# Redesigning a minibinder for cytochrome c6

The target is cytochrome c6 from Synechococcus: MVNKFFSFLLSFLLLIAPTASSGEQLFNQYCIGCHINGGNIIRRAKTLKLAALQKNGILDATAISAIATQGKGSMGAYGALLGPDGADAVGEWVWQQALTNWPS

The starting minibinder is: SKVARVLKALARKILKRMRKRGYSKKDIKIAIKSARNTYRNQSEENKERLKAVLKKVIDDEDDEEDADRLLKALEKEPGGADIIPMAFAYLENQ

A model of the two together, with the target as the first chain:
Amino acid sequence: MVNKFFSFLLSFLLLIAPTASSGEQLFNQYCIGCHINGGNIIRRAKTLKLAALQKNGILDATAISAIATQGKGSMGAYGALLGPDGADAVGEWVWQQALTNWPS
Amino acid sequence: SKVARVLKALARKILKRMRKRGYSKKDIKIAIKSARNTYRNQSEENKERLKAVLKKVIDDEDDEEDADRLLKALEKEPGGADIIPMAFAYLENQ
């Protein structure tokens, strides 16, 4: 009886454990090289921080997905590497990171 | 070669900028490794496009080893920032 209850509780705890999103995994694979910590190692004014995104007219996750897909300015296109579902996942994850000030 | 010297100068300049901006040693290593992998994962067509962009910028510059002028010129080119991942991949091969 106690072992069955304890085993059930452990299974429940595993179901609520956080896992890395596909957007986070793809960001770490393709984007972090230039955008580590939401920065920009090349273009100081073009970071992924919320204030910079807003100043540059980037106002939602869909806009980030479009930029990742087709590129913008000196940033090349990543649509072939990400695919449409990957670009949307990265866009959503980056937007949530910006809203929360890129928590470590 | 001229291309090799330019890529080396660009990579070293970006590393210096990252240190000046306070990036940790751990974060710099992560960023370099990820950038190398990103370039290596590009299609051969895209790698050739990047080489063509780099050649255009080099041919247009009087001082091919002035990394600040080269970076500024790359910022004007569509996709020119993606030369930095190429530069980091080149340094690993040395």
């Amino acid at each position: 009886m106690v072992n069955k209850f304890f085993s059930f509780l452990l299974s429940f705890l595993l179901l609520i454990a956080p896992t890395a999103s596909s957007g986070e995994q793809l960001f770490n694979q393709y984007c972090i090289g230039c955008h580590i910590n939401g920065g920009n190692i090349i273009r100081r004014a073009k970071t992924l921080k919320l204030a910079a995104l807003q100043k540059n007219g980037i106002l939602d996750a869909t806009a980030i997905s479009a930029i990742a897909t087709q590129g913008k300015g000196s940033m090349g296109a990543y649509g072939a590497l990400l695919g449409p579902d990957g670009a949307d996942a990265v866009g959503e994850w980056v937007w949530q990171q910006a809203l929360t000030n890129w928590p470590s | 070669s001229k291309v090799a010297r330019v890529l080396k100068a660009l990579a070293r300049k970006i590393l210096k900028r990252m240190r000046k901006r306070g990036y940790s040693k751990k974060d710099i290593k992560i960023a370099i490794k990820s950038a190398r992998n990103t370039y290596r994962n590009q299609s051969e067509e895209n790698k050739e496009r990047l080489k063509a962009v780099l050649k255009k910028v080099i041919d247009d510059e009087d001082d091919e080893e002035d990394a600040d002028r080269l970076l500024k010129a790359l910022e004007k080119e569509p996709g020119g920032a993606d030369i930095i991942p190429m530069a980091f991949a080149y340094l690993e091969n040395q």

All structures and outcomes here are computed predictions, not measurements.

## Glutamine in place of Glu77, threonine in place of Asp82

This mutant is predicted to bind less tightly than the starting design, which remains the running best. Binder Asp82 hydrogen-bonds to the target's Gly76 backbone and Tyr78, whereas Thr82 only grazes them. Position 77 is peripheral with either side chain, so the lost bonds are the likelier cause.

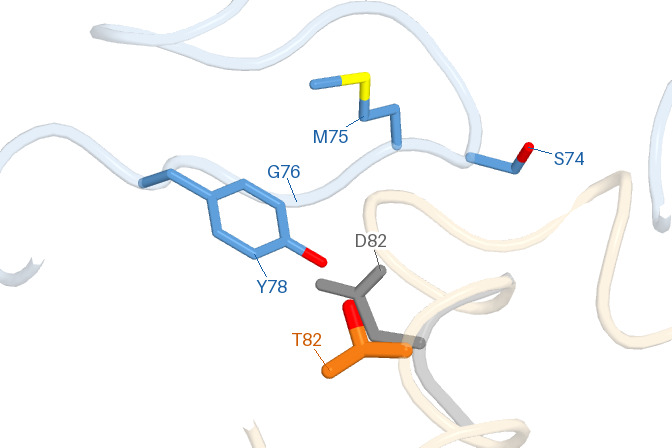
Threonine (orange) in place of binder Asp82 (gray), with target Ser74, Gly76 and Tyr78 in blue. Here and below, any dashes link polar atoms that lie close in one sampled model; some don't hold up in repeat predictions, and the text doesn't count them.

## Asparagine in place of Arg21

The predicted binding call is no change. Binder Arg21 rests against target Arg44 despite their shared positive charge, while neutral Asn21 hydrogen-bonds to it. The chemistry looks friendlier but brings no clear benefit, so arginine stays.

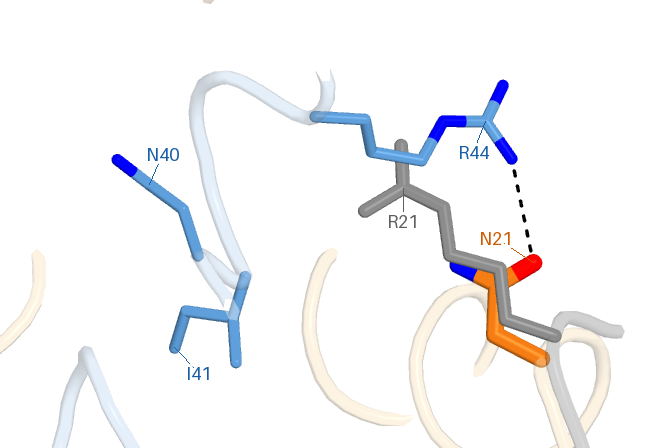
Asparagine in place of binder Arg21, with target Asn40, Ile41 and Arg44.

## Methionine in place of Phe88

The binder's modelled hold is weaker, and Phe88 stays. Neither side chain makes lasting contact with the target, and binder Glu75 even gains packing against target Ile42. The contacts do not explain the loss.

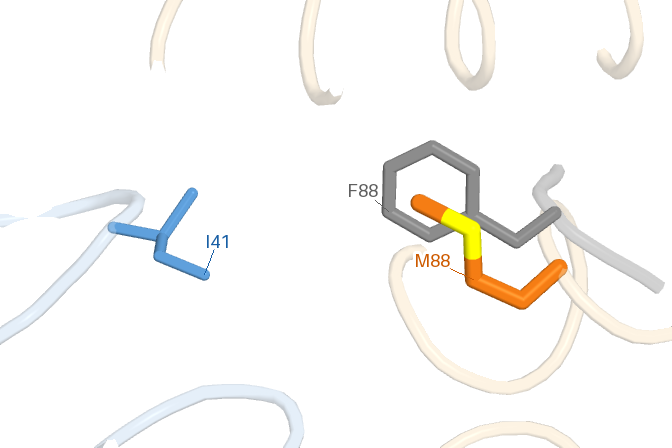
Methionine in place of binder Phe88, with target Ile41.

## Leucine in place of Met18, histidine in place of Gly79

This mutant is expected to bind less tightly than the running best and is dropped. Leu18 loosens the first helix's packing against target Ile41. In the binder's loop, His79 leans on target Gly76 and gives up backbone hydrogen bonds to target Gly73 and Ser74. Either substitution could be responsible.

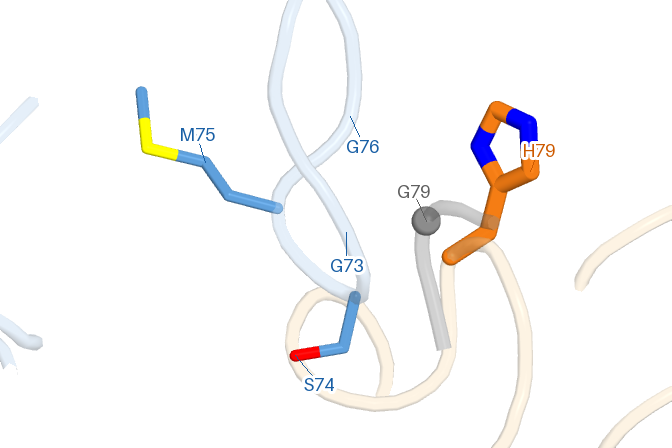
Histidine in place of binder Gly79, with target Gly73, Ser74 and Gly76.

## Serine in place of both Asp82 and Ala89

The computed binding call is a loss, so neither is kept. Ser82 preserves the hydrogen bonds to target Gly76 and Tyr78 but no longer packs against the tyrosine. That packing may matter, although binder position 89, which has no steady target contact, could act indirectly.

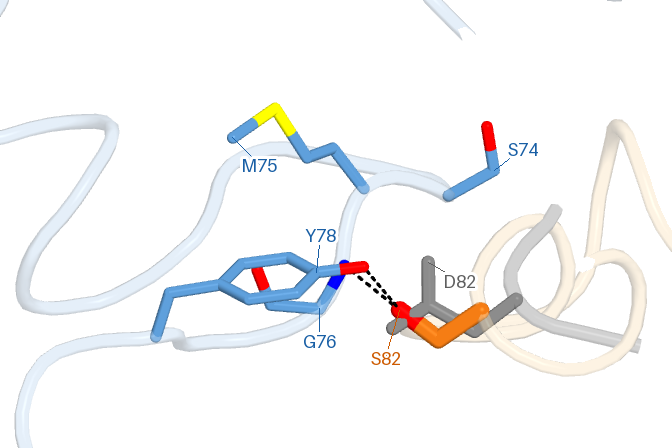
Serine in place of binder Asp82, with target Gly76 and Tyr78.

## Glutamine in place of Gly79

The predicted hold is essentially unchanged, and Gly79 stays. Gln79 retains the bonds to target Gly73 and Ser74, and binder Arg17 gains one to the backbone of target Ile42. Because the loop bonds through its main chain, it can apparently accommodate some side chains here.

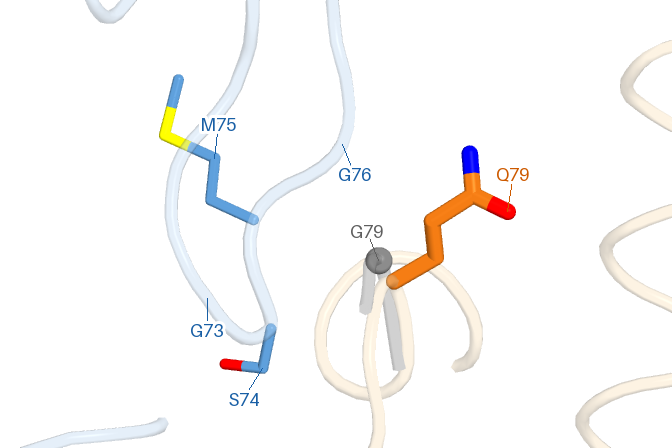
Glutamine in place of binder Gly79, with target Gly73 and Ser74.

## Lysine in place of Ile30

This mutant is predicted to bind far more tightly and becomes the running best. On the binder's second helix, Ile30 packs against target Ile32, which Lys30 only brushes. Binder Ala31 also loses contact with target Gly33, while binder Arg21 settles against target Ile41. Lysine may suit a partly exposed site better than a hydrophobic residue, but these contacts do not explain so large a gain.

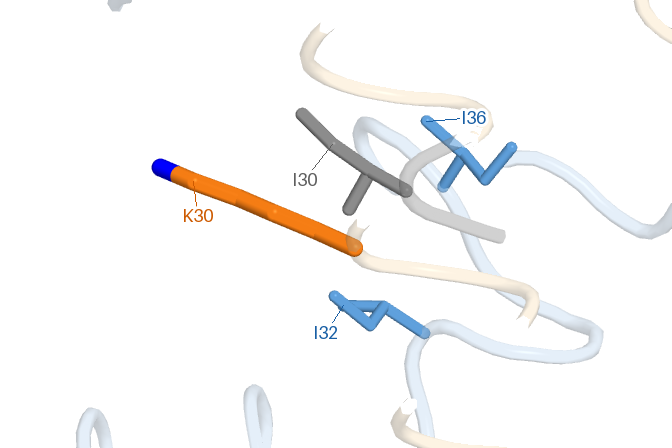
Lysine in place of binder Ile30, with target Ile32 and Ile36.

## Isoleucine in place of Lys30, serine in place of Asp82

The predicted binding call is a large loss, and the running best stands. Ile30 again packs against target Ile32, while Ser82 this time loses the hydrogen bonds to target Gly76 and Tyr78. Undoing the lysine substitution probably explains much of the drop, and serine may add to it.

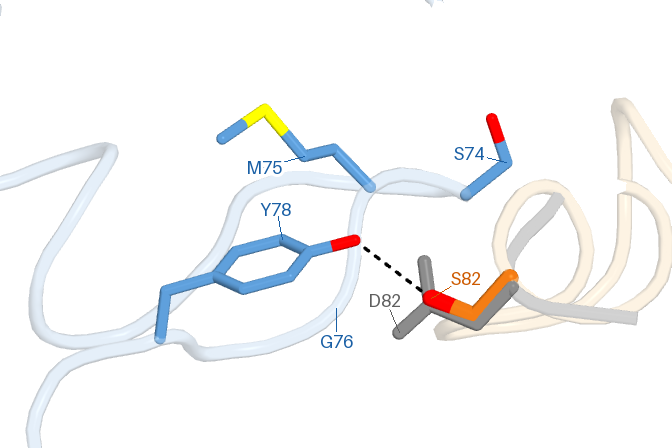
Serine in place of binder Asp82, with target Ser74, Gly76 and Tyr78.

## Serine in place of Asp27

The modelled hold is about the same, so Asp27 stays. In the running best, this second-helix residue only skims target Ile36 and Asn37, as does serine. There seems to be little interaction to lose.

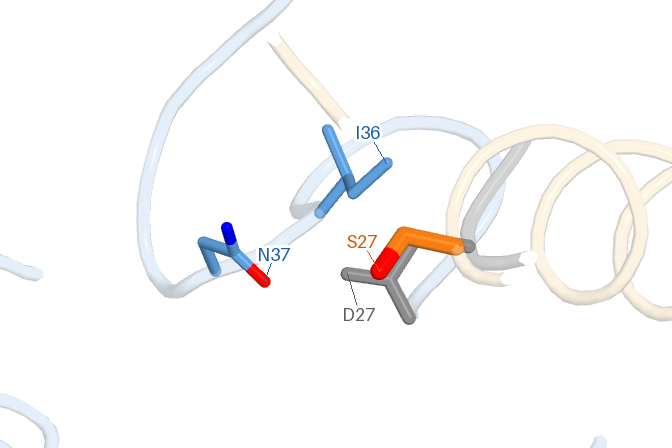
Serine in place of binder Asp27, with target Ile36 and Asn37.

## Asparagine in place of Ser34, serine in place of Gly79

This mutant is expected to bind far less tightly and is discarded. Ser79 keeps the loop's backbone bonds. Asn34 adds packing but loses serine's hydrogen bond to the target's Gln29 backbone, and binder Thr38 shifts to Gln29 from target Tyr30 and Tyr78. The bulkier residue at 34 may unseat the second helix, though its effect is not isolated.

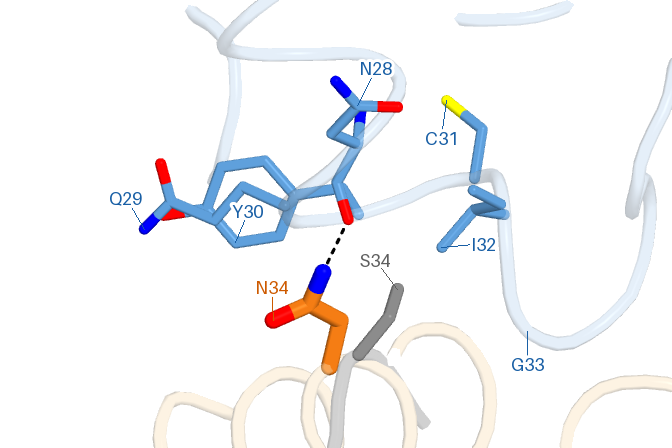
Asparagine in place of binder Ser34, with target Asn28, Gln29 and Ile32.

## Serine in place of Arg21, leucine in place of Gly80

The computed binding call is a large loss, and neither is kept. In the running best, Arg21 contacts target Asn40 and Ile41, and Gly80 bonds to the backbone of target Ser74. The mutant cannot be placed reliably on the target, so its contacts are unknown. Since position 21 tolerates asparagine in the starting design, crowding by leucine is a plausible but unproven cause.

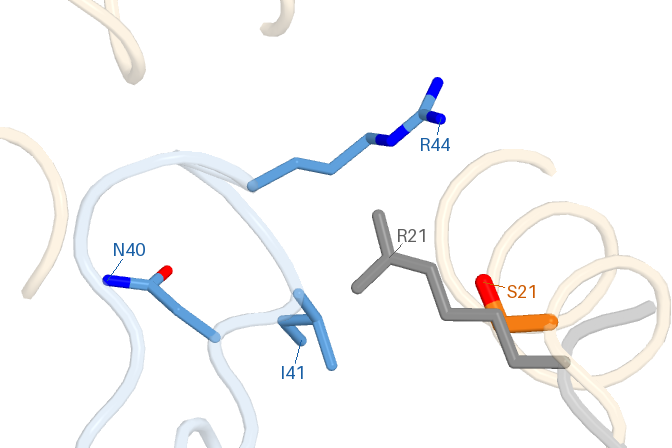
Serine in place of binder Arg21, with target Asn40, Ile41 and Arg44.

## Threonine in place of Leu74, leucine in place of Pro78

The predicted hold is much weaker, so both original residues stay. They only graze the target around Ser74, and their replacements make no stable contact. Yet binder Ile14, Glu75 and Gly79 lose interactions with target Ile41, Arg43 and Gly73, respectively. Leucine's bulk or proline's rigidity may help position the binding surface.

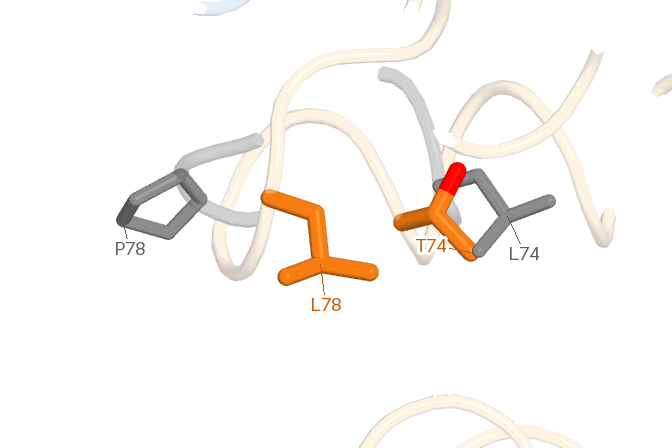
Threonine in place of binder Leu74 and leucine in place of Pro78, with the old binder laid onto the new pose.

## Glycine in place of Ala81

This mutant is predicted to bind about as tightly as the running best and is not adopted. Removing the methyl group costs packing against target Ile42 and Ser74, but this residue's backbone bond to Ser74 survives. The methyl appears dispensable.

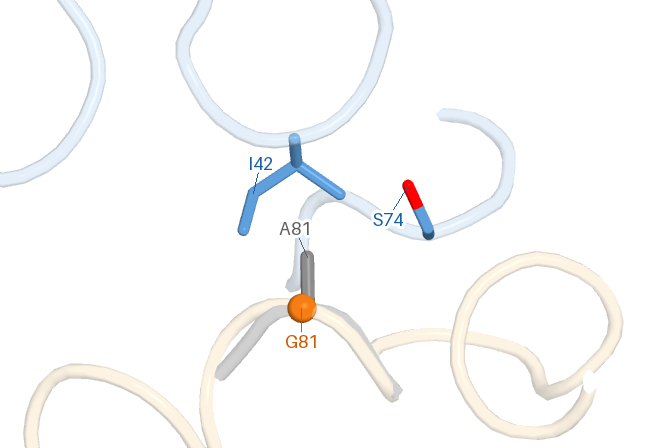
Glycine in place of binder Ala81, with target Ile42 and Ser74.

## Glutamine in place of Asp27, phenylalanine in place of Ala35

The predicted binding call is a gain, and both substitutions enter the running best. The longer Gln27 reaches target Ile36 and hydrogen-bonds to target Asn37. Further along the second helix, Phe35 covers target Gly33 and Cys34, where alanine hardly reaches. Both plausibly help by closing gaps, but neither can be credited alone.

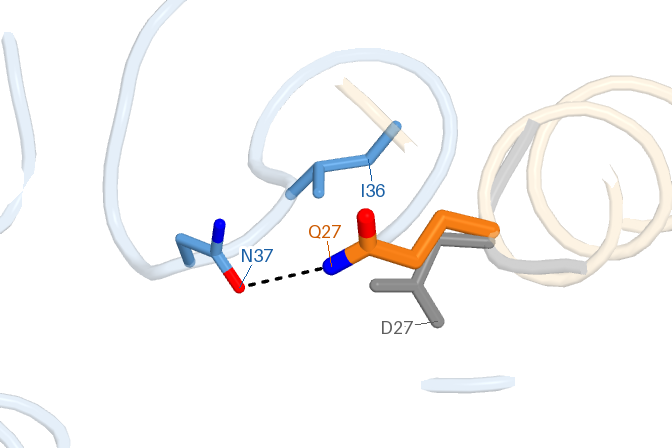
Glutamine in place of binder Asp27, with target Ile36 and Asn37.

## Asparagine in place of Ala81

The modelled hold is about the same, and Ala81 stays. Asn81 keeps alanine's contacts and adds a hydrogen bond to target Ser74, while binder Gly79 loses its backbone bond to that residue. The changes may offset each other.

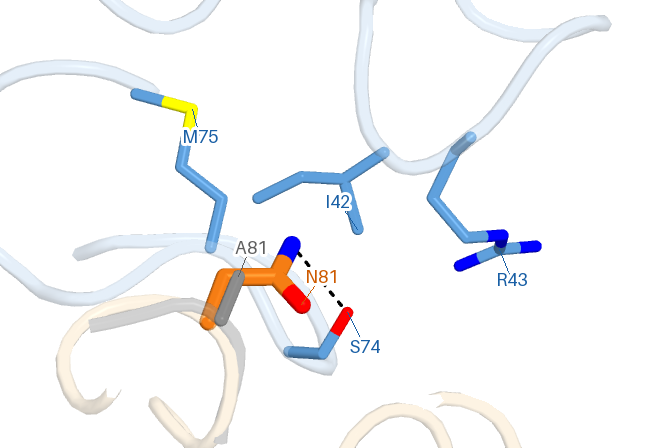
Asparagine in place of binder Ala81, with target Ile42 and Ser74.

## Lysine in place of Ile14

This mutant is expected to bind far less tightly and is dropped. Ile14 packs against target Ile41, whereas Lys14 bonds to its backbone instead. Binder Arg17 also loses its contacts with Ile41, and binder Arg21 its bond to target Asn40. A charged group seems a poor replacement for hydrophobic packing here, particularly beside those arginines.

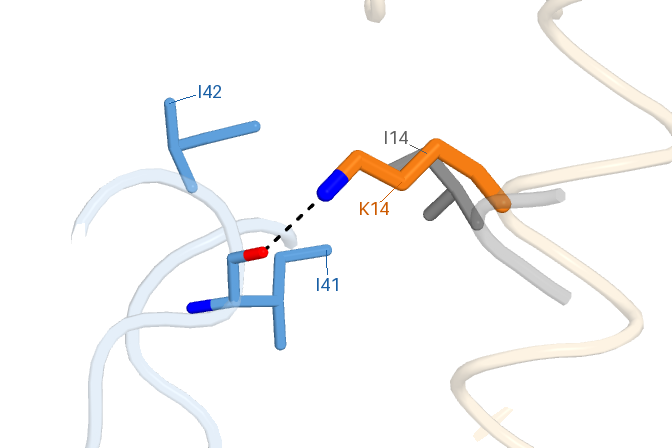
Lysine in place of binder Ile14, with target Ile41 and Ile42.

## Tyrosine in place of Leu74

The computed binding call is a loss, so Leu74 stays. Both side chains merely brush target Ser74, but with tyrosine, binder Ile14 and Glu75 lose their packing against target Ile41 and Arg43. The same losses accompany the mutant containing Thr74, suggesting that leucine's shape supports the interface indirectly.

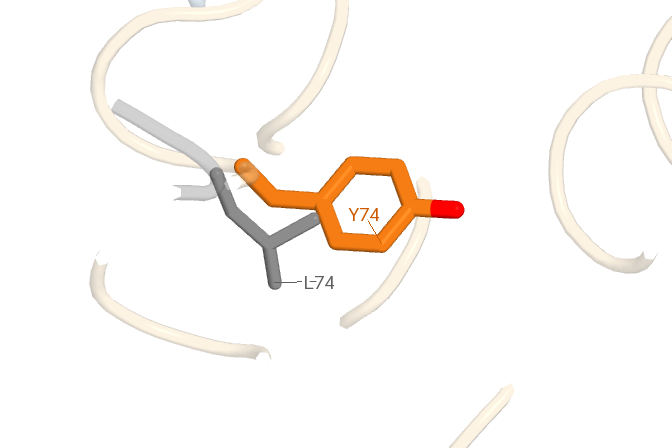
Tyrosine in place of binder Leu74.

## The final design

The overall best carries Gln27, Lys30 and Phe35. It is predicted to bind far more tightly than the starting design, with a confidently modelled interface.

Its sequence is: SKVARVLKALARKILKRMRKRGYSKKQIKKAIKSFRNTYRNQSEENKERLKAVLKKVIDDEDDEEDADRLLKALEKEPGGADIIPMAFAYLENQ

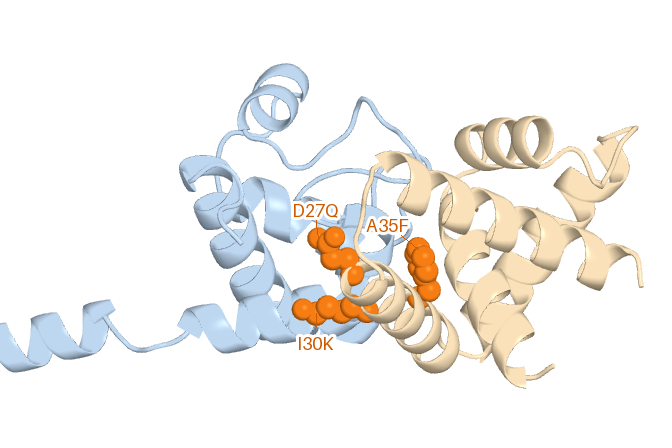
The final complex, with the target pale blue, the binder pale orange and the substituted side chains as orange spheres.

## What this target wants from a binder

On the binder's first helix, the predictions favor hydrophobic packing against target Ile41, supplied by Ile14 and Met18, with Arg17 and Arg21 bonding to the nearby target backbone.

On the second helix, they most clearly favor lysine over isoleucine at 30, where it finally lies against target Asn28 and Ile32. They also favor a long polar residue at 27 paired with an aromatic one at 35. The small hydroxyl-bearing Ser34 and Thr38 bond to the target's backbone.

Binder residues 79 to 81 meet target Gly73 and Ser74 through their main chain, with some side-chain freedom at 79 and 81. Next to them, aspartate at 82 bonds to target Tyr78 and appears preferable, though it is only ever replaced alongside another substitution.

The predictions argue against lysine at 14 and, less certainly, added bulk at 34 or 80. They also favor keeping Leu74, Phe88 and possibly Pro78: a residue with little target contact is not necessarily free to change.